Editing an antibody Fv against a WapI family immunity protein

The target is a WapI family immunity protein from Bacillales, or possibly one domain of it. The site is mostly helical and mixes charged side chains with hydrophobic patches.

Target sequence: MEDVNIIMNTETQCLIVEHLYTVENYLTFNIQVKSGGFAGQSNFCISKEKIGEIIQSLEEAYEKLSGRSQIDDYDSDAHLVIKATRLGKVTVSGQIGGSHQEHSMRFEFTSDQTVLERLINLFNVLIR

Starting Fv: VH: QVQLQESGAEVMKPGASVKISCKATGYTSTKNFSEWVKQRPGHGLEWIGEIYLYDGKAYYNEKFKGKATFTADTSSNTAYMQLSSLTSEDSAVYYCARLELIHQYWGQGTTLTVSS VL: DIELTQSPATLSVTPGDSVSLSCRASQSIYFYLHWYQQKSHESPRLLIKYATSLQSGIPSRFSGSGSGTDFTLSINSVETEDFGMYFCQQVFSSSKTFGGGTKLEIK

Predicted starting complex, target first:
């Protein structure tokens, strides 16, 4: 049984999104990224309301093969951007760690629609 | 084209148990929820619960805990709902639905009649 | 438990009219609300997810709006195929409650 937290994990690229806990309507995730010889992780705090907005934008991007979904940390400027393109490619970009902290990492890599599928599945399970 | 086929209508006696199946045909995965809904004449729709077919985890409306039990067979892409200790209150049409990524599909409904 | 109150219970209209159906939640559900149509002797059909997201294959004359506790399903220029029952469902809490429904019927 595959780990639903693993959005993608290749030798050179990684996106792992792990739910840690929920307090009231705020979900805390650990997000790990590997890209271009760099690796980093940080925690994201996201309200349940924002999770619903993220699901809608991911589903729209998946259906239309265009558009983007943005996933922002409540507590910092850390973020992910999942952008669909016309050729069925998906770019994953953003910043791990807040710029106010000692360390942060900006990154970008290209993948495919499985990123959208797996994120949609992950968030749908979490909000049930 | 994905289609959901429920098992046929059932006539049961009080105290018995019944198992309703919901089989998906066409191109579909098991990374989705099978949902179950009850509809009695004049009572609208009631959500019974759901099962995530991939891992078999089930979630129940508190009202139906002890009444309904969900199982799944991932190899045949089939979800099951068992209703136990049947009473006349269980007479209804039971629908399954499948939430597959961005699409939702519904079965045709299974009519259950509980009478002596 | 989160209750959903749909109004009106029955709405009688002539084809071509534009209508609005109301769903009110007993507490905030943000936009975790779905809308369904059920015609006589048919299974329910999902129209709108998350208050506003029109589902593929649903005519553009259907639209959803609202958030928090007050939600509206709008039908612009009702067609004869639109008559039937309409239900809202909250998907915010584990009970996943349906509203009591609104019957849309021909005047």
């Amino acid at each position: 049984m595959e780990d639903v937290n693993i959005i993608m994990n290749t030798e050179t690229q990684c996106l792992i999104v792990e739910h840690l806990y929920t307090v009231e309507n705020y979900l805390t995730f650990n997000i790990q990224v590997k890209s271009g010889g760099f690796a980093g992780q940080s925690n994201f705090c996201i309200s349940k309301e924002k999770i619903g907005e993220i699901i809608q934008s991911l589903e729209e991007a998946y259906e239309k093969l265009s558009g983007r979904s943005q996933i922002d940390d409540y507590d910092s400027d850390a973020h992910l951007v999942i952008k669909a393109t016309r050729l069925g490619k998906v770019t994953v970009s953003g910043q791990i760690g807040g710029s106010h902290q000692e360390h942060s990492m900006r990154f970008e890599f290209t993948s495919d629609q499985t990123v959208l599928e797996r994120l949609i599945n992950l968030f749908n399970v979490l909000i049930r | 084209q994905v289609q959901l086929q429920e098992s046929g209508a059932e006539v049961m006696k009080p105290g018995a148990s019944v198992k309703i199946s919901c089989k998906a045909t066409g191109y579909t995965s098991t990374k989705n929820f099978s949902e179950w809904v009850k509809q009695r004449p004049g009572h609208g729709l009631e959500w019974i619960g759901e099962i995530y077919l991939y891992d078999g985890k089930a979630y129940y409306n508190e009202k139906f805990k002890g009444k309904a039990t969900f199982t799944a067979d991932t190899s045949s892409n089939t979800a099951y709902m068992q209703l136990s200790s049947l009473t006349s209150e269980d007479s209804a049409v039971y629908y399954c639905a499948r939430l597959e990524l961005i699409h939702q599909y519904w079965g045709q409904g299974t009519t259950l009649t509980v009478s002596s | 438990d989160i209750e959903l109150t749909q109004s009106p219970a029955t709405l009688s209209v002539t084809p071509g009219d534009s209508v609005s159906l109301s769903c009110r939640a007993s507490q905030s559900i943000y936009f975790y609300l779905h809308w369904y149509q059920q015609k006589s002797h048919e299974s329910p059909r999902l129209l709108i997810k998350y208050a506003t997201s029109l589902q593929s294959g649903i005519p553009s004359r259907f639209s959803g709006s609202g958030s928090g506790t007050d939600f509206t399903l709008s039908i612009n220029s009702v067609e004869t195929e639109d008559f039937g029952m309409y239900f809202c469902q909250q998907v915010f809490s584990s009970s996943k409650t349906f509203g009591g429904g609104t019957k849309l019927e021909i005047k």

HC and LC mark the binder's heavy and light chains, each numbered sequentially; residues without a chain label belong to the target. Every structure and outcome here is a model's prediction, untested by experiment.

1. What does HC D55->N do? Predicted affinity falls sharply, and the starting design remains the running best. HC D55, in CDR-H2, only grazes M1, yet the neutral amide leaves no reliable pose. So marginal a contact does not explain the loss.

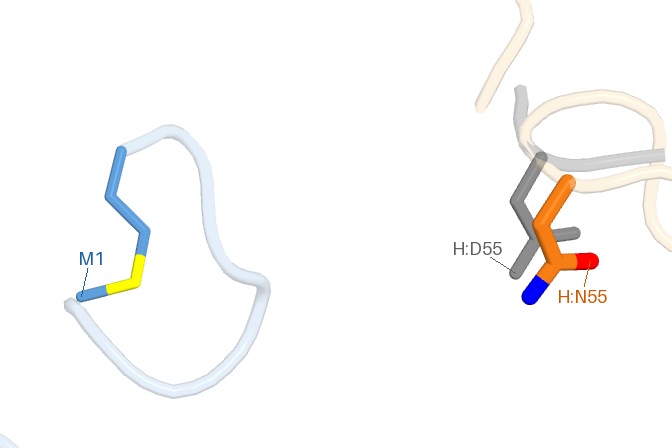
HC D55->N near M1, with the old side chain gray, the new one orange and target residues blue. These views use one predicted model apiece and draw its polar contacts as dashes; the description keeps to bonds found in a majority of the models.

2. How do HC E100->I and LC V91->F fare together? They rank better and become the running best. Neither CDR3 position had a steady target contact, and now LC F91 just brushes I127. HC K31 gains packing against E2 and V4, and HC Y54 against V4, while HC L101 loses I120. The more hydrophobic side chains may settle the loops, but neither edit can be credited alone.

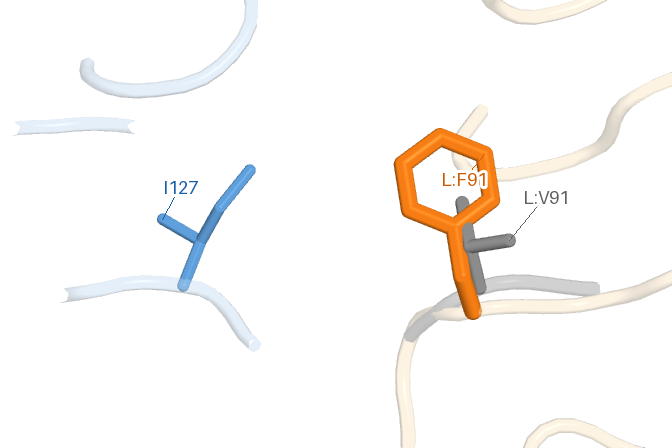
LC V91->F beside I127.

3. What about HC E35->D, HC Y52->F, LC Y30->M and LC F31->Y? The calculation strongly disfavors the set. HC E35 has no steady contact, but HC Y52 rests on V125, LC Y30 on E49, and LC F31 on E49, G52 and E53. Although the edits are mostly conservative, no dependable pose remains.

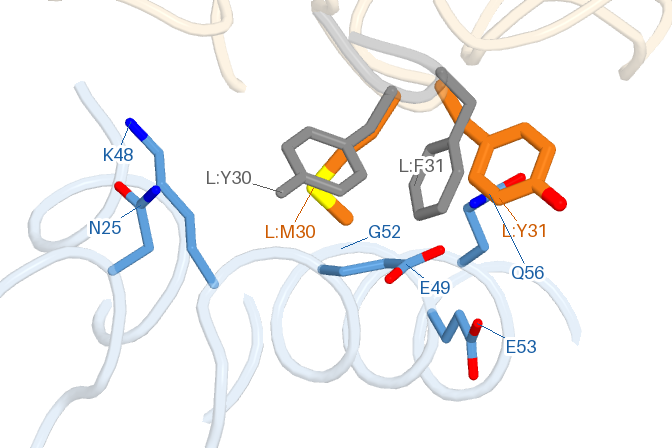
LC F31->Y and LC Y30->M overlaid on the earlier pose, near E49, G52 and E53.

4. What follows from HC F33->L, HC L101->R, HC I102->V and LC S53->T? They are predicted to impair binding severely. Originally HC F33 covers V125 and R128, HC L101 meets Y62 and E117, HC I102 meets E59, Y62 and E63, and LC S53 hydrogen-bonds to Q56. The variant cannot be placed confidently, perhaps because smaller or charged side chains spoil that packing.

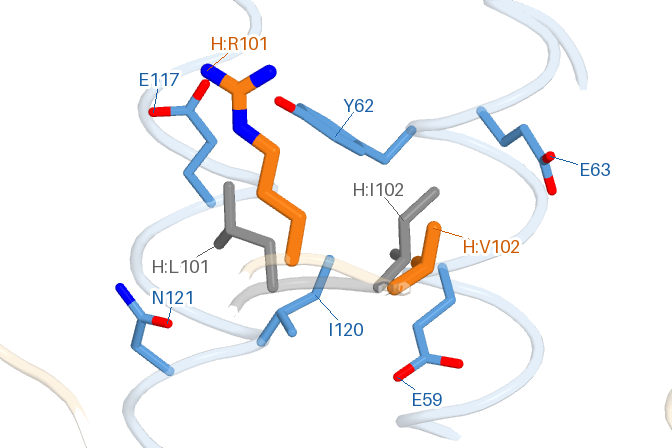
HC L101->R and HC I102->V overlaid on the earlier pose, near E59, Y62, E63 and E117.

5. How does HC F33->E perform with LC Y32->I? The pair ranks far worse. LC Y32, in CDR-L1, hydrogen-bonds to the backbone of K48 and G52 and lies against both and I127. Isoleucine lacks a hydroxyl for such bonds, glutamate removes the ring over V125, and the pose becomes uncertain.

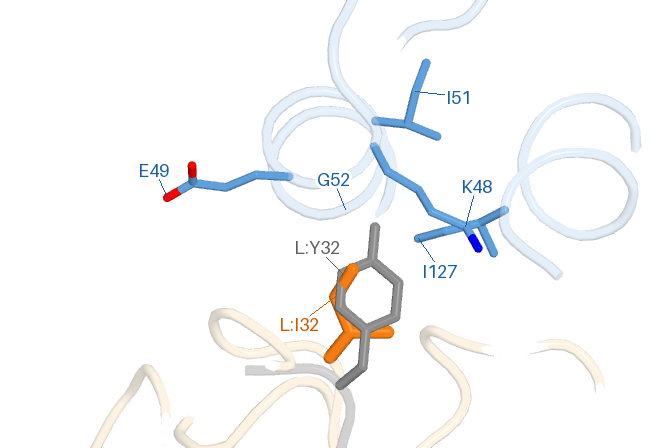
LC Y32->I near K48, G52 and I127.

6. And HC F33->E with HC Y52->Q, LC Y30->L and LC F92->I? This variant is expected to reduce affinity. HC E33 forms a salt bridge with R128 but gives up V125, which HC Q52 scarcely reaches. LC L30 still meets E49, while LC I92 keeps the backbone hydrogen bond to K48 without the packing. The salt bridge apparently cannot repay the lost aromatic contacts.

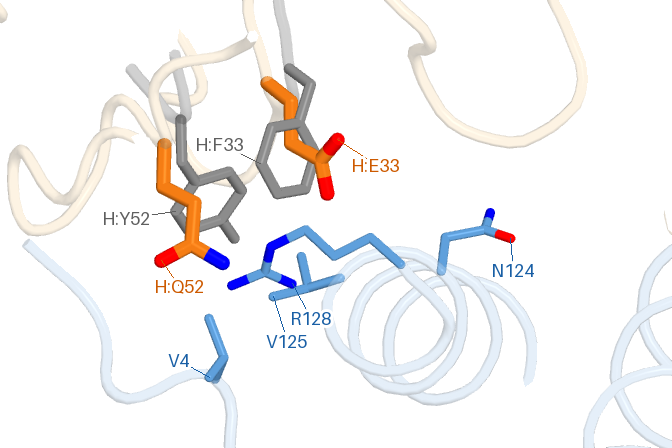
HC F33->E and HC Y52->Q near V125 and R128.

7. What happens with HC F33->S and LC Y50->D? Predicted affinity drops steeply. Serine loses the contacts with V125 and R128. In CDR-L2, LC Y50 lay across I55 and Q56; aspartate keeps only Q56 and sits close to the like charge of E59. Lost packing and repulsion may both contribute.

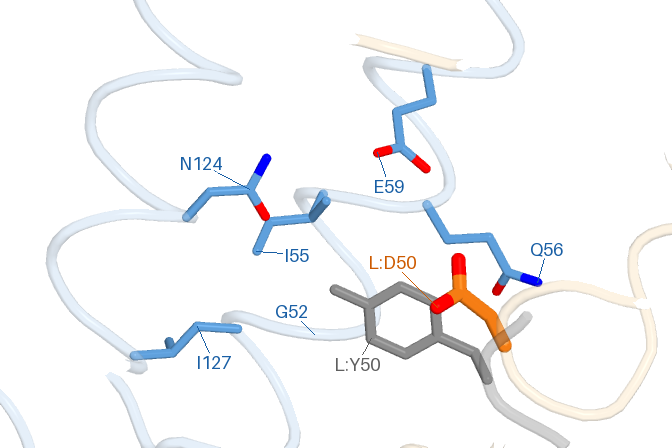
LC Y50->D near I55, Q56 and E59.

8. What does LC K49->Y do alone? It is strongly disfavored by the calculation. This framework lysine forms a salt bridge with E59, whereas tyrosine merely leans on it. LC T52 gains a hydrogen bond to Q56, but HC I102 loses Y62. Charge pairing seems to matter more here than bulk.

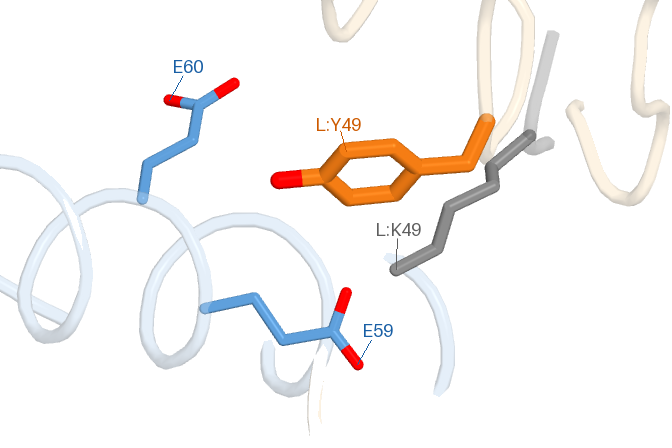
LC K49->Y near E59 and E60.

9. How about HC L101->P, HC I102->V, LC K49->Y and LC Y50->I? Together they rank much worse, with no trustworthy pose. The set repeats the loss of the lysine facing E59 and alters the residues covering Y62, I55 and Q56. Proline may also distort CDR-H3.

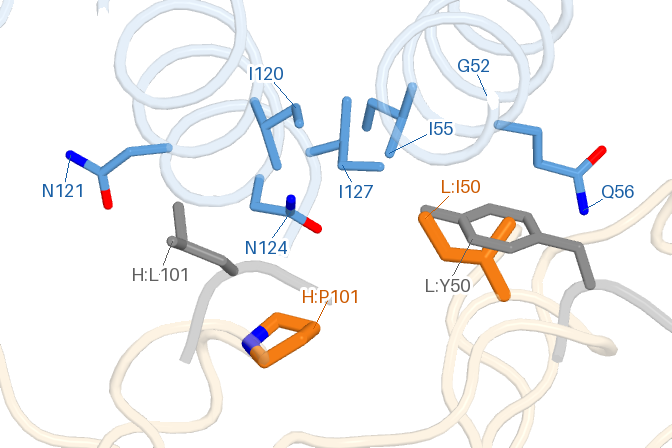
LC Y50->I and HC L101->P near I55, Q56 and I120.

10. What comes of HC F33->Y, HC Y52->F, LC Y32->K and LC F91->I? A large loss of affinity is predicted. The HC edits keep rings at the positions facing V125, while the LC edits remove both rings near I127. With no convincing pose, the cause is unclear, though flexible lysine seems a poor substitute for LC Y32.

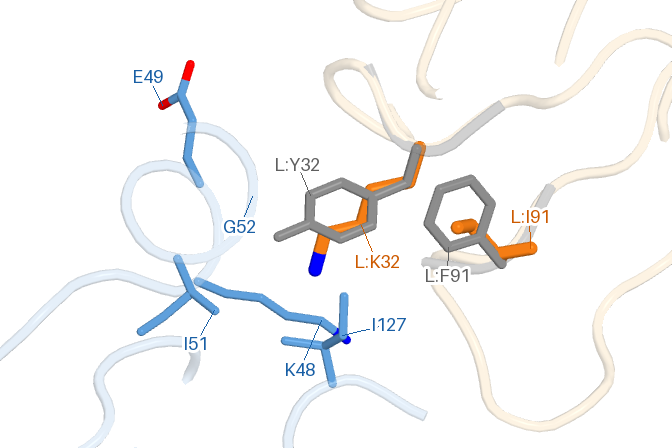
LC Y32->K and LC F91->I overlaid on the earlier pose, near K48, G52 and I127.

11. Where do HC E50->L, HC I102->V, LC Y32->T and LC Y50->M lead? The variant ranks far below the running best and has no clear pose. Leucine cannot replace the salt bridge from HC E50 to R128, valine shortens the side chain facing Y62, and both LC tyrosines are gone. Any of these could be responsible.

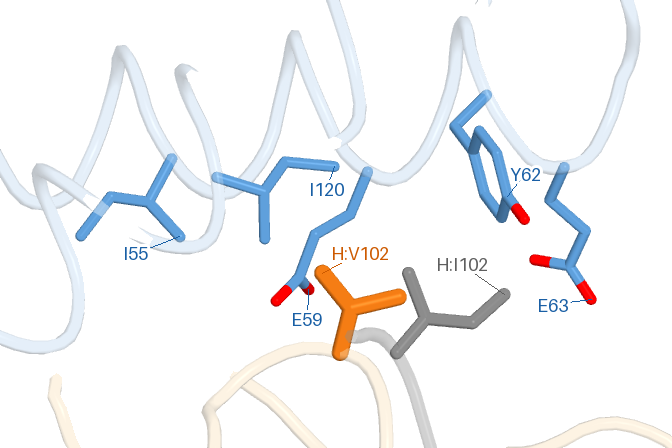
HC I102->V overlaid on the earlier pose, near E59, Y62 and E63.

12. What is the effect of LC Y32->S? It is predicted to impair binding greatly, and this edit alone leaves the pose unresolved. Serine keeps a hydroxyl but is probably too short to reach the backbone of K48 and G52 or cover I127. Every replacement tried here lacks tyrosine's ring.

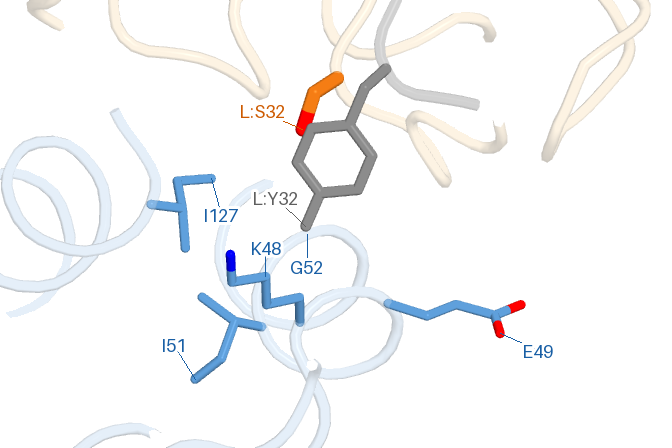
LC Y32->S near K48, G52 and I127.

13. How do HC Y54->M, HC L101->F, LC Y50->G and LC K96->F combine? Predicted affinity falls. LC F96 replaces a like charge near R128 with packing, but the pose shifts, and HC F101 meets N121 and V125 instead of Y62 and E117. HC M54 loses tyrosine's contacts with M1, E2 and V4, and LC G50 hardly reaches Q56. The losses seem to outweigh the gains.

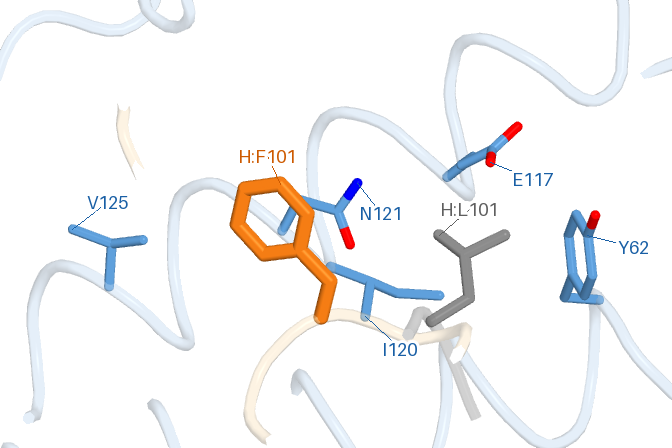
HC L101->F near Y62, E117, N121 and V125.

14. What about HC Y54->F with LC Y50->L? The calculation heavily disfavors them and yields no firm pose. Phenylalanine lacks the hydroxyl that likely bonds HC Y54 to the E2 backbone, and leucine removes the ring over I55 and Q56. Their effects cannot be separated.

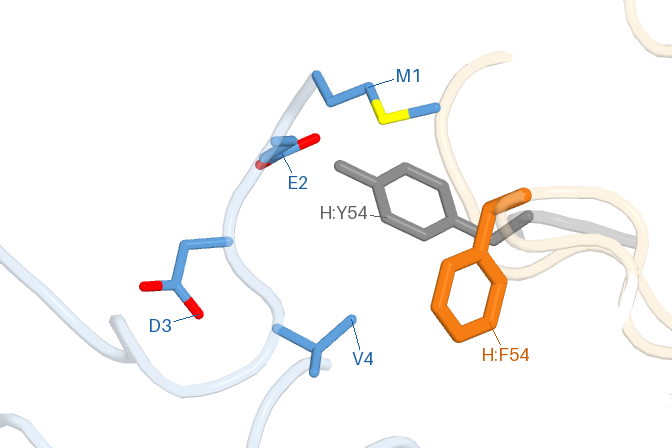
HC Y54->F overlaid on the earlier pose, near M1, E2 and V4.

15. What does HC F33->V change? It ranks worse. Valine no longer holds V125 or R128, and although HC Y52 picks up R128, HC Y54 loses E2. Hydrophobicity without reach appears insufficient at this CDR-H1 position.

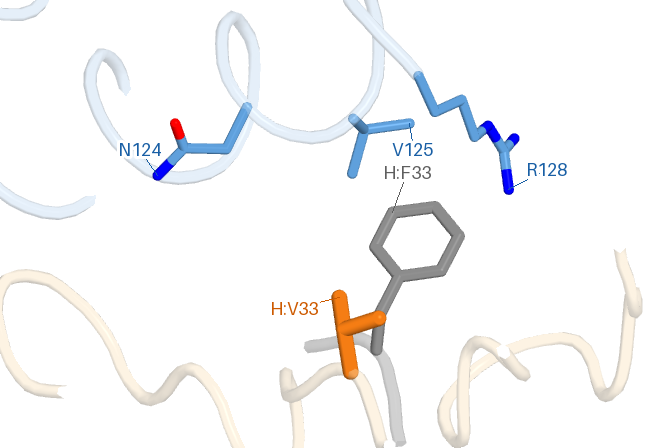
HC F33->V near N124, V125 and R128.

16. What does LC F31->N bring? Predicted affinity rises sharply, making this the running best. The CDR-L1 ring lay against E49, G52 and E53; asparagine stays against G52 and hydrogen-bonds to its backbone and to Q56. A small amide seems to suit this polar patch. LC T52 also bonds to Q56 and HC L101 regains I120, while HC Y54 leaves the N-terminus.

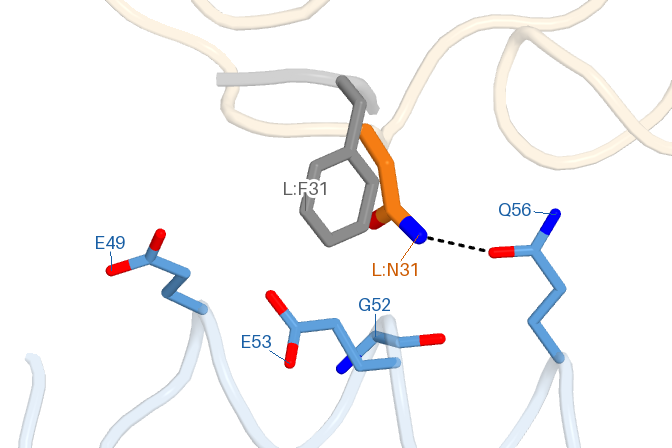
LC F31->N near E49, G52, E53 and Q56.

17. How do HC K31->R, HC Y54->P, HC A58->T and LC L33->F fare? They are expected to enhance affinity and are carried forward. HC K31 had come to pair with D3; arginine pairs with E2 and rests on N121, despite the like charge of nearby R118. The other edited positions have no steady contact before or after. HC F33 gains N124, while LC S56 loses a hydrogen bond to E63. No edit's share is isolated.

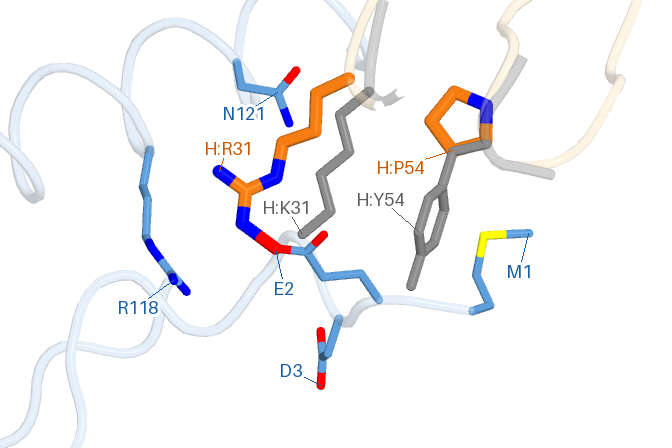
HC K31->R and HC Y54->P near E2, D3, R118 and N121.

The best design overall is variant 17, which ranks far better than the start and has a confidently predicted interface. It carries HC K31->R, Y54->P, A58->T and E100->I, with LC F31->N, L33->F and V91->F.

Final Fv: VH: QVQLQESGAEVMKPGASVKISCKATGYTSTRNFSEWVKQRPGHGLEWIGEIYLPDGKTYYNEKFKGKATFTADTSSNTAYMQLSSLTSEDSAVYYCARLILIHQYWGQGTTLTVSS VL: DIELTQSPATLSVTPGDSVSLSCRASQSIYNYFHWYQQKSHESPRLLIKYATSLQSGIPSRFSGSGSGTDFTLSINSVETEDFGMYFCQQFFSSSKTFGGGTKLEIK

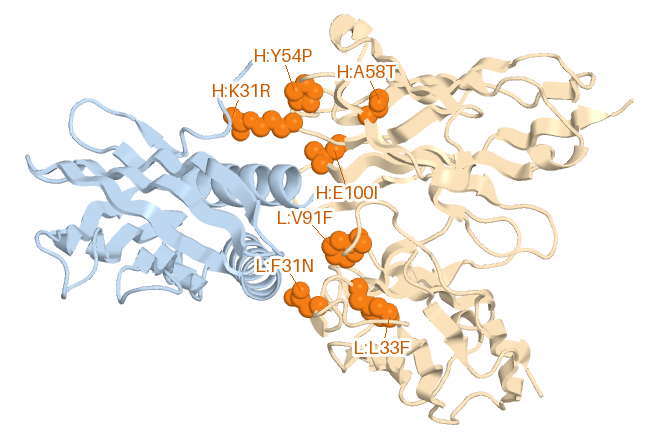
The final complex, with the target pale blue, the binder pale orange and side chains that differ from the start as orange spheres.

What does this target want? Single edits give the clearest guidance: the predictions favor tyrosine at LC 32 against K48, G52 and I127, a small amide at LC 31 for G52 and Q56, lysine at LC 49 opposite E59, and an aromatic ring at HC 33 over V125 and R128. They also favor aspartate at HC 55, for reasons the contacts leave open.

Combined edits suggest, less firmly, keeping LC Y50 over I55 and Q56, HC Y52 on V125, HC E50 opposite R128, and aliphatic side chains at HC 101 and 102 against Y62 and I120. The favored sets also place arginine at HC 31 near E2 and phenylalanine at LC 91 beside I127. The predictions argue against shrinking the rings at HC 33 and LC 32, removing the positive charge facing E59, or adding an acid beside it.